Client: My target is a cold-shock protein from Desulfonema ishimotonii, and my binder is a nanobody.

Target sequence: MMIGRVKWFNKDKGYGFIETETYQHVFVHYTCIENGCGIQGLQENEQVMIDEIRRSVQGLQATQVRRVKMRA

Starting nanobody: QVQLQESGGGLVQPGGSLRLSCAASGLTSSIKVMSWYRQAPGKERELVATTTFTIPGIQYADSVKGRFTISRDNAKNTVSLQMNSLKPEDTAVYYCNLDQFRGGEEYTYWGQGTQVTVSS

The two are predicted to dock like this:
């Protein structure tokens, strides 16, 4: 569980990247966003909580992400 | 070098079917997204279908839902588009598109296109 900020999100394809406080880049698909707005996903610079991450040789992928309630 | 090779286009009657294929070569070990776009004469290029290679995530344009099916072969880095119940408005050049990601940076590649014509 870690805090990150949305670096960019492609609303047409439904994915983007989150930068963590430790400057890691984590891929996110809109279907992994709890209570998301469908494919429109997240806003650039939005603060989020990354609840689950899959690590592979291809990189980091968030498998569960929530919006931070104070800034929603 | 990343290369995309499309195949499967052609001429078909309304209600018919075609299967497009795109093979990618020269890929690195990275997160990848493959998509099909299309462009009809005088229109902007539009997204048709998208699939991720790391988590099953599939997205279709509303105009093709229920008629088109995207599928992938992760071992061969190949994506296919099964197009059923084709309509004249599906006539377009269809392009394979690949996005790779390294360190949060996006690297985008396009195929040459394959013509699909739906005409009676």
């Amino acid at each position: 569980m870690m805090i990150g900020r949305v670096k960019w999100f492609n609303k047409d394809k439904g994915y983007g990247f989150i930068e963590t406080e430790t400057y890691q880049h984590v891929f996110v698909h809109y279907t992994c966003i709890e209570n998301g707005c469908g494919i429109q996903g997240l806003q650039e610079n939005e603060q989020v909580m990354i609840d689950e991450i899959r690590r592979s040789v291809q990189g980091l992928q968030a498998t569960q992400v929530r919006r931070v309630k104070m800034r929603a | 070098q990343v290369q995309l090779q499309e195949s499967g286009g052609g001429l078909v009657q309304p209600g018919g079917s075609l299967r497009l294929s795109c093979a990618a070569s020269g890929l690195t070990s990275s997160i990848k997204v493959m998509s099909w776009y299309r462009q009809a004469p005088g229109k902007e290029r539009e997204l048709v279908a998208t699939t991720t290679f790391t988590i099953p995530g599939i997205q279709y344009a509303d105009s093709v839902k229920g008629r088109f099916t995207i599928s992938r072969d992760n071992a061969k880095n190949t994506v296919s588009l099964q197009m059923n119940s084709l309509k004249p408005e599906d006539t377009a050049v269809y392009y394979c598109n690949l996005d790779q990601f390294r360190g949060g940076e996006e690297y985008t590649y396009w195929g040459q296109g394959t013509q699909v014509t739906v005409s009676s």

What is the site like?

Consultant: It is a sheet of exposed aromatic side chains bordered by lysines and loops. All structures and binding effects here come from predicted complexes and their interface scores, not from measurements. Numbering runs sequentially along each chain, without an antibody scheme.

Client: Trial 1 makes K32R in CDR1 and G104S in CDR3. What happens?

Consultant: The pair is predicted to be neutral, so the starting design remains the reference, the running best on which each trial builds. Binder Lys32 grazes target Gln58, while Arg32 finds no lasting partner. Ser104 keeps the glycine's backbone hydrogen bond to target Trp8, adds one to His25, and packs against Phe17 and His25. Binder Gly103 loses its own bond to His25, perhaps cancelling the gain.

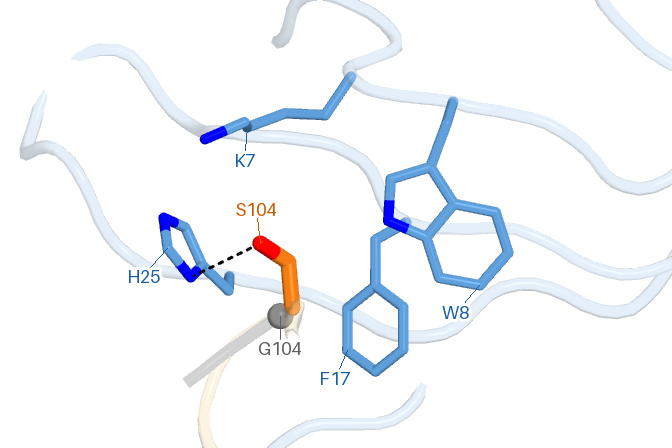
G104S, with the old residue gray, the new orange, and target Lys7, Trp8, Phe17 and His25 blue. Only one of the repeated predictions is pictured each time, with dashes for its possible hydrogen bonds; the discussion ignores those that don't recur across predictions.

Client: What about trial 2, D99N and G104K in CDR3?

Consultant: It scores below the reference. Binder Asp99 forms a salt bridge with target Lys13 and a hydrogen bond to Tyr15. Asparagine removes that charge, while lysine adds bulk beside target Trp8. Either could hurt, but the variant has no reliable pose to examine.

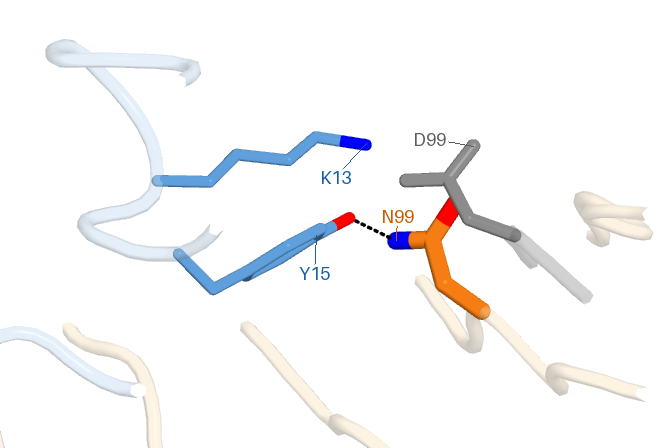
D99N beside target Lys13 and Tyr15.

Client: Trial 3 combines S35D in CDR1 with G57L in CDR2.

Consultant: The predicted effect is negative. Binder Ser35 and Gly57 only brush target Lys13 and His29, respectively. The variant cannot be placed confidently, so contacts do not explain the decline.

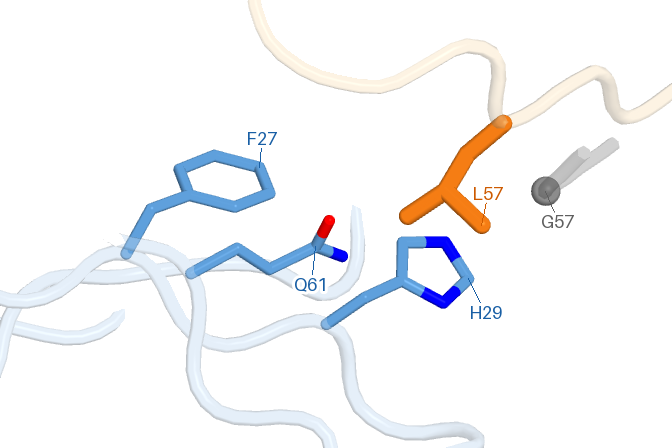
G57L near target Phe27, His29 and Gln61.

Client: And trial 4, K32N with G57T?

Consultant: Both substitutions together are predicted to be tolerated, leaving the reference unchanged. Asn32 makes no stable contact. Thr57 rests against target His29, which glycine hardly reaches, but binder Gln59 loses its packing with target Ile39.

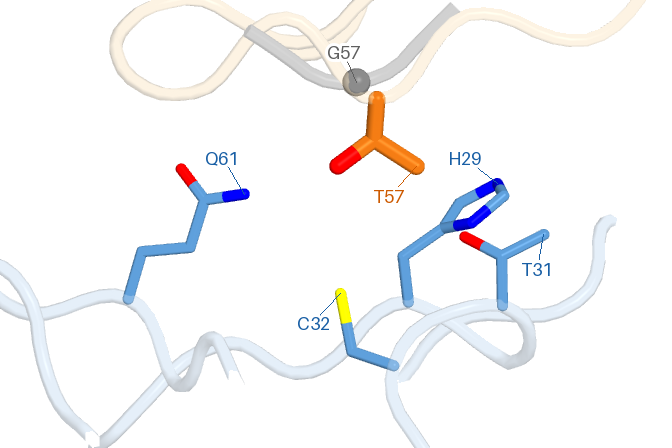
G57T near target His29, Thr31, Cys32 and Gln61, with the old binder laid onto the new pose.

Client: Trial 5 pairs G57W with F101Y in CDR3.

Consultant: This is predicted to be deleterious. Binder Phe101 sits among target Trp8, Tyr15, Phe17 and Phe27. An added hydroxyl might crowd that cluster, or tryptophan might not fit beside target His29. Without a dependable pose, both remain guesses.

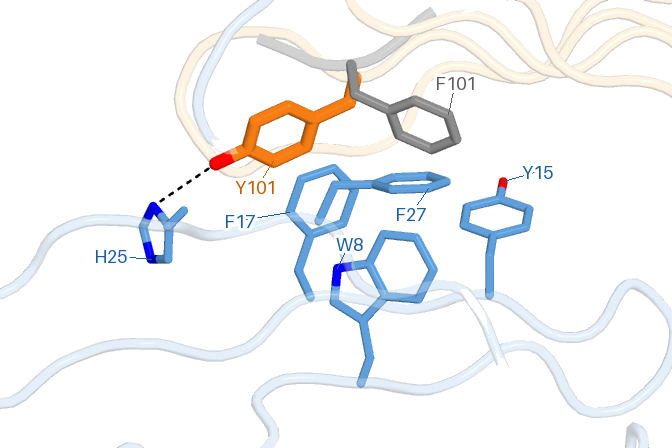
F101Y among target Trp8, Tyr15, Phe17, His25 and Phe27.

Client: How does trial 6 fare, with F101A and E106A in CDR3?

Consultant: It scores far above the reference and replaces it. Ala101 retains packing with target Phe17 and Phe27, giving up Trp8 and Tyr15. Binder Glu106 lies against target Trp8 and hydrogen-bonds to Tyr15, whereas Ala106 packs against both rings. Elsewhere, binder Ser29 and Arg102 gain hydrogen bonds to the backbone of target Val57, and the backbone of binder Gly104 gains one to target Lys7. Small nonpolar side chains may let the loop settle onto the protruding rings, though neither substitution can be credited alone.

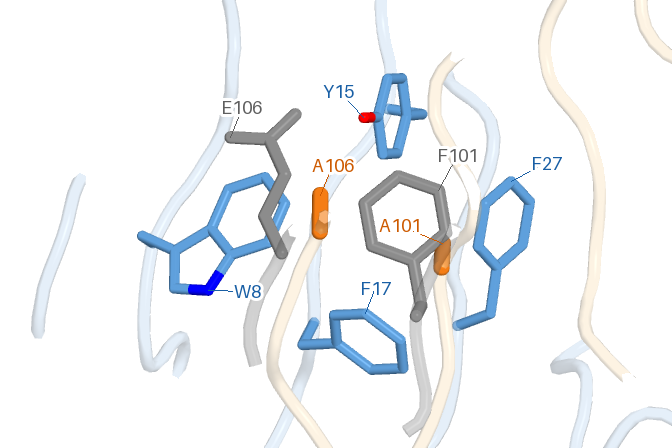
F101A and E106A with target Trp8, Tyr15, Phe17 and Phe27.

Client: Trial 7 makes T54S and I55L in CDR2.

Consultant: The pair is predicted to be beneficial and joins the alanines in the reference. Binder Thr54 is by now marginal, and Ser54 has no steady partner. Where Ile55 contacts target Gln61, Leu55 lies against Phe27 and His29, so leucine's different branching may suit those rings. Binder Thr52 also gains target His29, and binder Val33 exchanges target Phe27 for Lys13. Binder Ser29 loses its hydrogen bond, and Asp99 its packing with target Lys13, though the salt bridge stays.

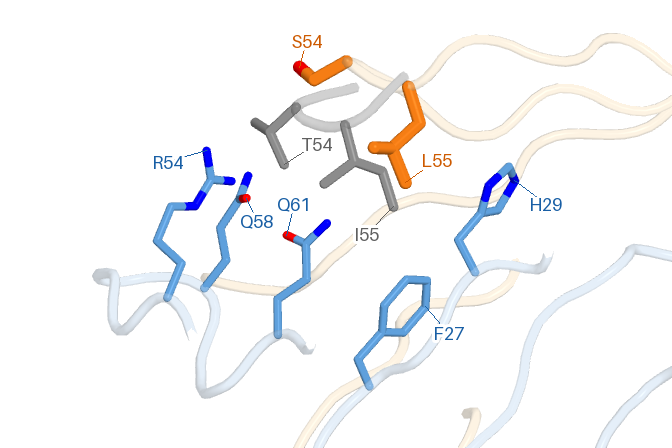
I55L and T54S with target Phe27, His29, Arg54, Gln58 and Gln61.

Client: What of trial 8, K32Y in CDR1 and E105R in CDR3?

Consultant: The predicted effect is strongly negative. Binder Lys32 has no regular contact, while Glu105 forms a salt bridge with target Lys7, which arginine cannot replace. Charge reversal is a tempting explanation, but with no trustworthy pose and tyrosine arriving too, the cause is open.

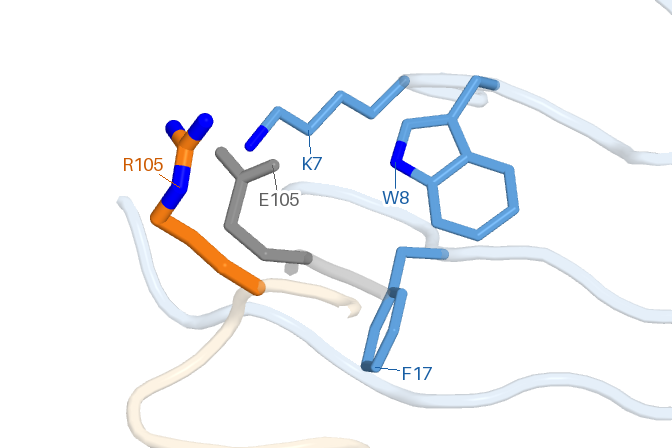
E105R near target Lys7, Trp8 and Phe17, with the variant laid onto the earlier pose.

Client: Trial 9 tries D99S and E105L.

Consultant: It is far inferior by the score. Both salt bridges disappear and the nanobody docks differently: Ser99 meets target Phe17 and His25, while Leu105 lies against target Arg54, Ser56 and Gly59 through Gln61. The lost charges may help set the orientation.

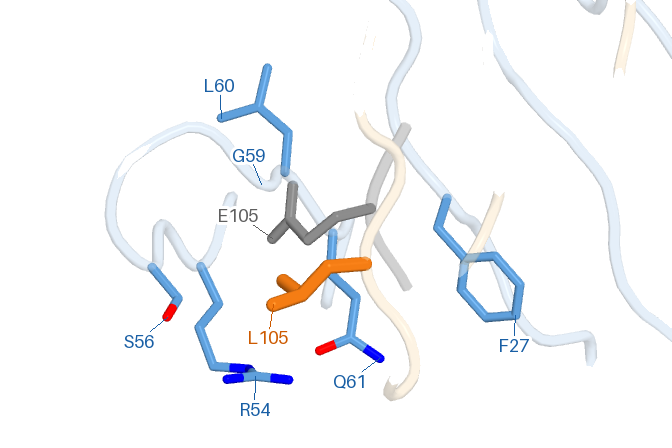
E105L with target Phe27, Arg54, Ser56 and Gly59 through Gln61, the old binder overlaid on the new pose.

Client: And V33I in CDR1 with L55M, in trial 10?

Consultant: That is predicted to be highly damaging. Ile33 keeps target Tyr15 but trades Lys13 for Phe27, while Met55 keeps target His29 and loses Phe27. Hydrogen bonds from binder Gln59 to target Tyr30 and binder Arg102 to target Val57 also vanish. Both substitutions stay hydrophobic, which suggests that exact shape matters.

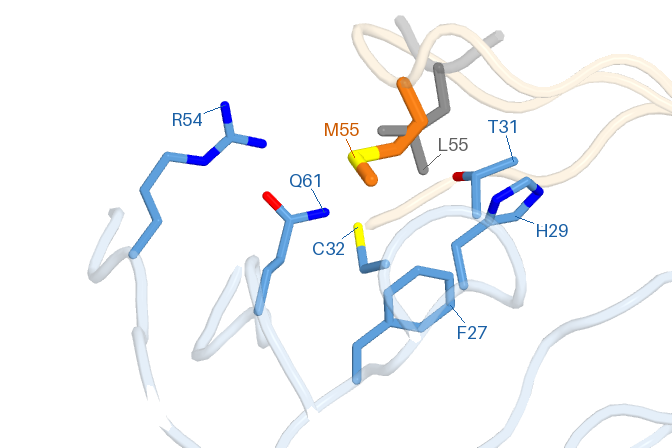
L55M near target Phe27, His29, Thr31 and Gln61.

Client: Trial 11 combines I58T in CDR2 with E105R.

Consultant: It scores about level with the reference, which stays. Either residue at binder position 58 just skims target Tyr30. Arg105 gives up the bridge to target Lys7 and only brushes Trp8 and Phe17, and binder Gly104 loses its bond to Lys7 too. That bridge therefore looks dispensable, shifting suspicion in trial 8 toward K32Y or the combination.

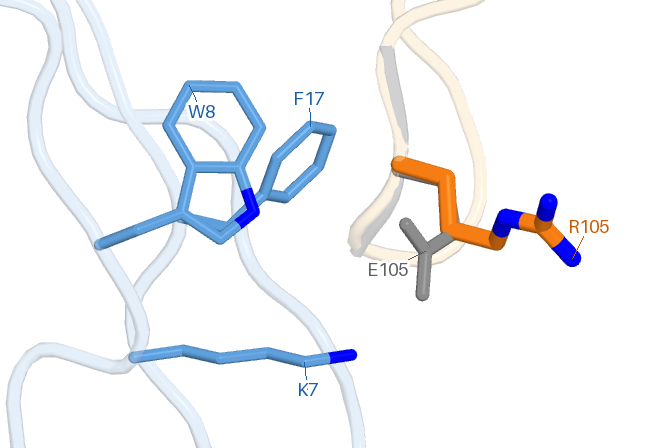
E105R beside target Lys7, Trp8 and Phe17.

Client: What does trial 12 give, with T50V in CDR2 and A106L?

Consultant: A large negative effect is predicted. Val50 packs against target Lys13, which threonine scarcely reaches, and Leu106 keeps target Trp8 but swaps Tyr15 for Phe17. Binder Val33, Leu55 and Arg102 lose target Lys13, Phe27 and Val57, respectively. Leucine's bulk may unseat the loops, although valine could contribute.

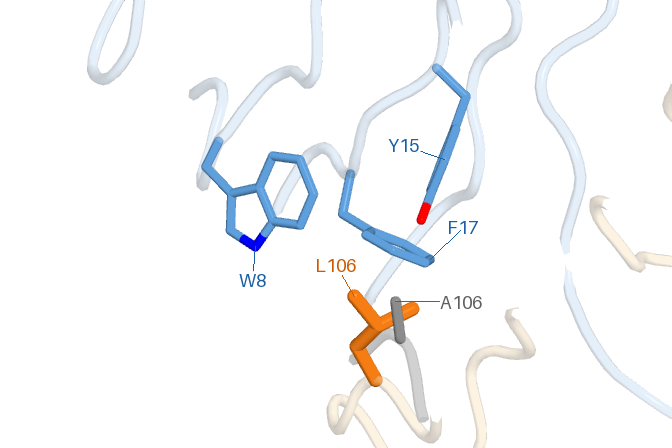
A106L against target Trp8, Tyr15 and Phe17.

Client: Trial 13 makes D99I and G103D in CDR3.

Consultant: It scores far below the reference. Ile99 packs against target Tyr15 and Phe27 but cannot make aspartate's polar bonds. The backbone bond at binder position 103 moves from target His25 to Gln58. In the shifted pose, CDR1 gains contacts with target Gln58 and Gly59, while binder Val33 and Tyr37 leave target Lys13, consistent with losing an anchor there.

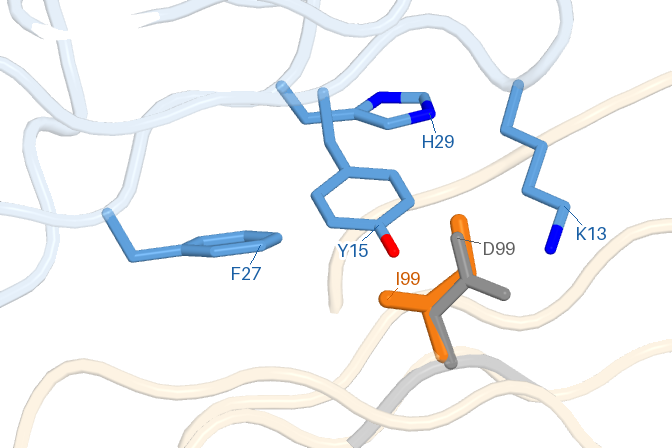
D99I with target Lys13, Tyr15, Phe27 and His29, the old binder overlaid on the new pose.

Client: How about trial 14, N97H and E105W in CDR3?

Consultant: The pair is predicted to be strongly deleterious. Binder Asn97 hydrogen-bonds to target Lys13 and Glu105 pairs with target Lys7, so rings replace partners of both lysines. No credible pose emerges to show which matters more.

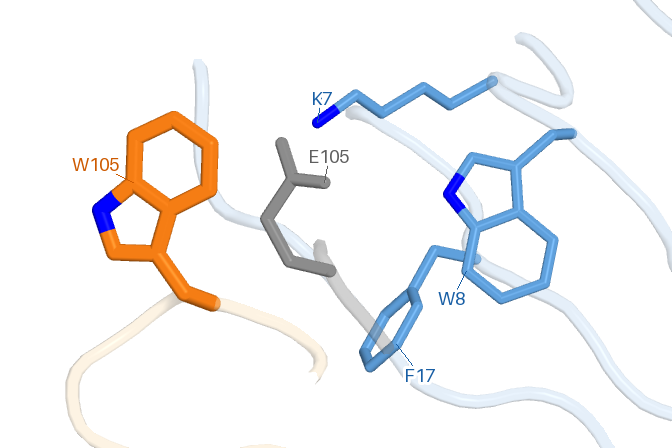
E105W near target Lys7, Trp8 and Phe17, with the variant placed on the earlier pose.

Client: Trial 15 has P56T in CDR2 and R102K in CDR3.

Consultant: By the score, it is inferior. Binder Pro56 rests on target Thr31, which Thr56 only grazes. Lys102 loses arginine's contacts with target Val57 and Gln58 and hardly reaches Phe17. Binder Val33, Leu55 and Ala106 lose packing too, possibly because proline's rigidity helps position the interface.

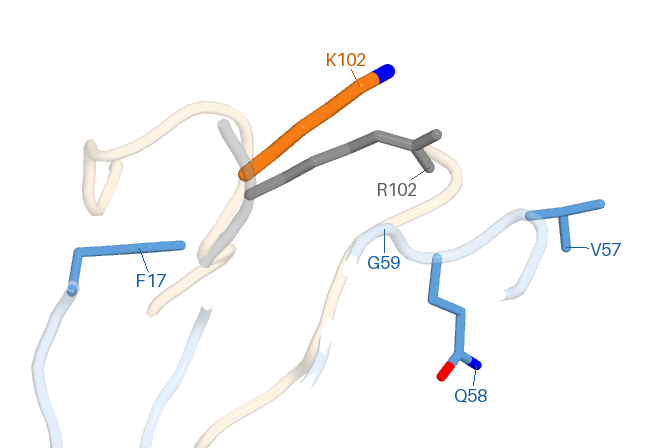
R102K with target Phe17, Val57, Gln58 and Gly59.

Client: And trial 16, R102K with G103D?

Consultant: The predicted effect is neutral, and the reference stands. Here Lys102 preserves arginine's contacts with target Val57 and Gln58. Asp103 loses the backbone bond to target His25, while binder Asp99 gains packing with target Lys13. This tolerance points toward P56T in trial 15 and D99I in trial 13, without isolating either.

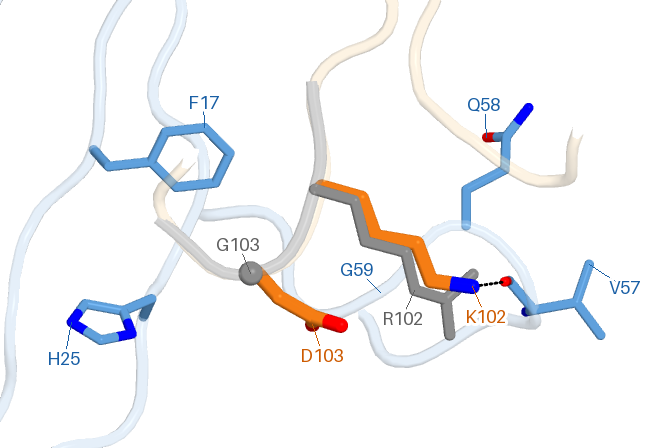
R102K and G103D with target Phe17, His25, Val57, Gln58 and Gly59.

Client: Trial 17 pairs L55F with D99Q.

Consultant: It is predicted to be very damaging. Phenylalanine may be too large for leucine's place against target Phe27 and His29, and glutamine lacks the charge to pair with target Lys13. The variant's placement is too uncertain to check either idea.

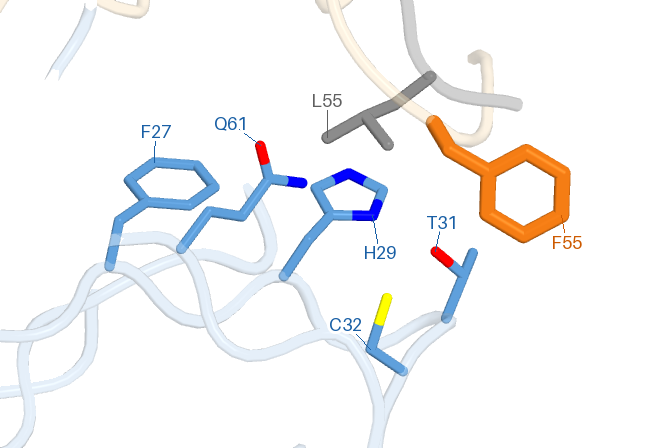
L55F near target Phe27, His29, Thr31 and Gln61, with the variant superimposed on the earlier pose.

Client: What happens in trial 18, with I58W and D99H?

Consultant: This falls far below the reference. Tryptophan adds bulk where binder Ile58 merely skims target Tyr30, and histidine removes the acid facing target Lys13. There is no reliable pose, but every trial replacing Asp99 scores lower, always alongside another substitution.

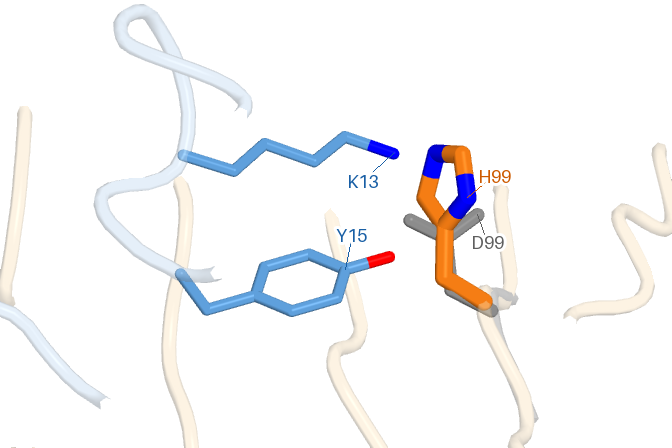
D99H beside target Lys13 and Tyr15, with the variant laid onto the earlier pose.

Client: Which design is best overall?

Consultant: The one from trial 7, carrying T54S, I55L, F101A and E106A. It scores far above the start, and its interface is predicted with confidence.

Its sequence: QVQLQESGGGLVQPGGSLRLSCAASGLTSSIKVMSWYRQAPGKERELVATTTFSLPGIQYADSVKGRFTISRDNAKNTVSLQMNSLKPEDTAVYYCNLDQARGGEAYTYWGQGTQVTVSS

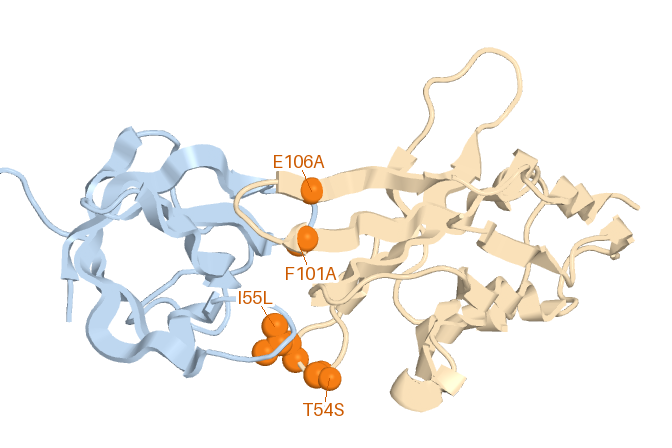
The whole final complex, target pale blue and binder pale orange, with side chains that differ from the start as orange spheres.

Client: So what does this target want from a binder?

Consultant: The predictions favor a short acid at binder position 99, facing target Lys13 and Tyr15, with binder Asn97, Val33 and framework Tyr37 also around that lysine. Over the target's aromatic patch of Trp8, Tyr15, Phe17 and Phe27, they favor small nonpolar residues, the paired alanines at binder positions 101 and 106. In CDR2, they favor Leu55 against target Phe27 and His29, probably supported by Pro56, with binder Gln59 bonding to target Tyr30. Binder position 102 suits a long hydrogen-bond donor reaching the backbone of target Val57, while the salt bridge from binder Glu105 appears optional.

They disfavor removing Asp99, enlarging the alanines, or reshaping Val33 and Leu55 together. Since the substitutions come in pairs, each preference at a single position remains an inference.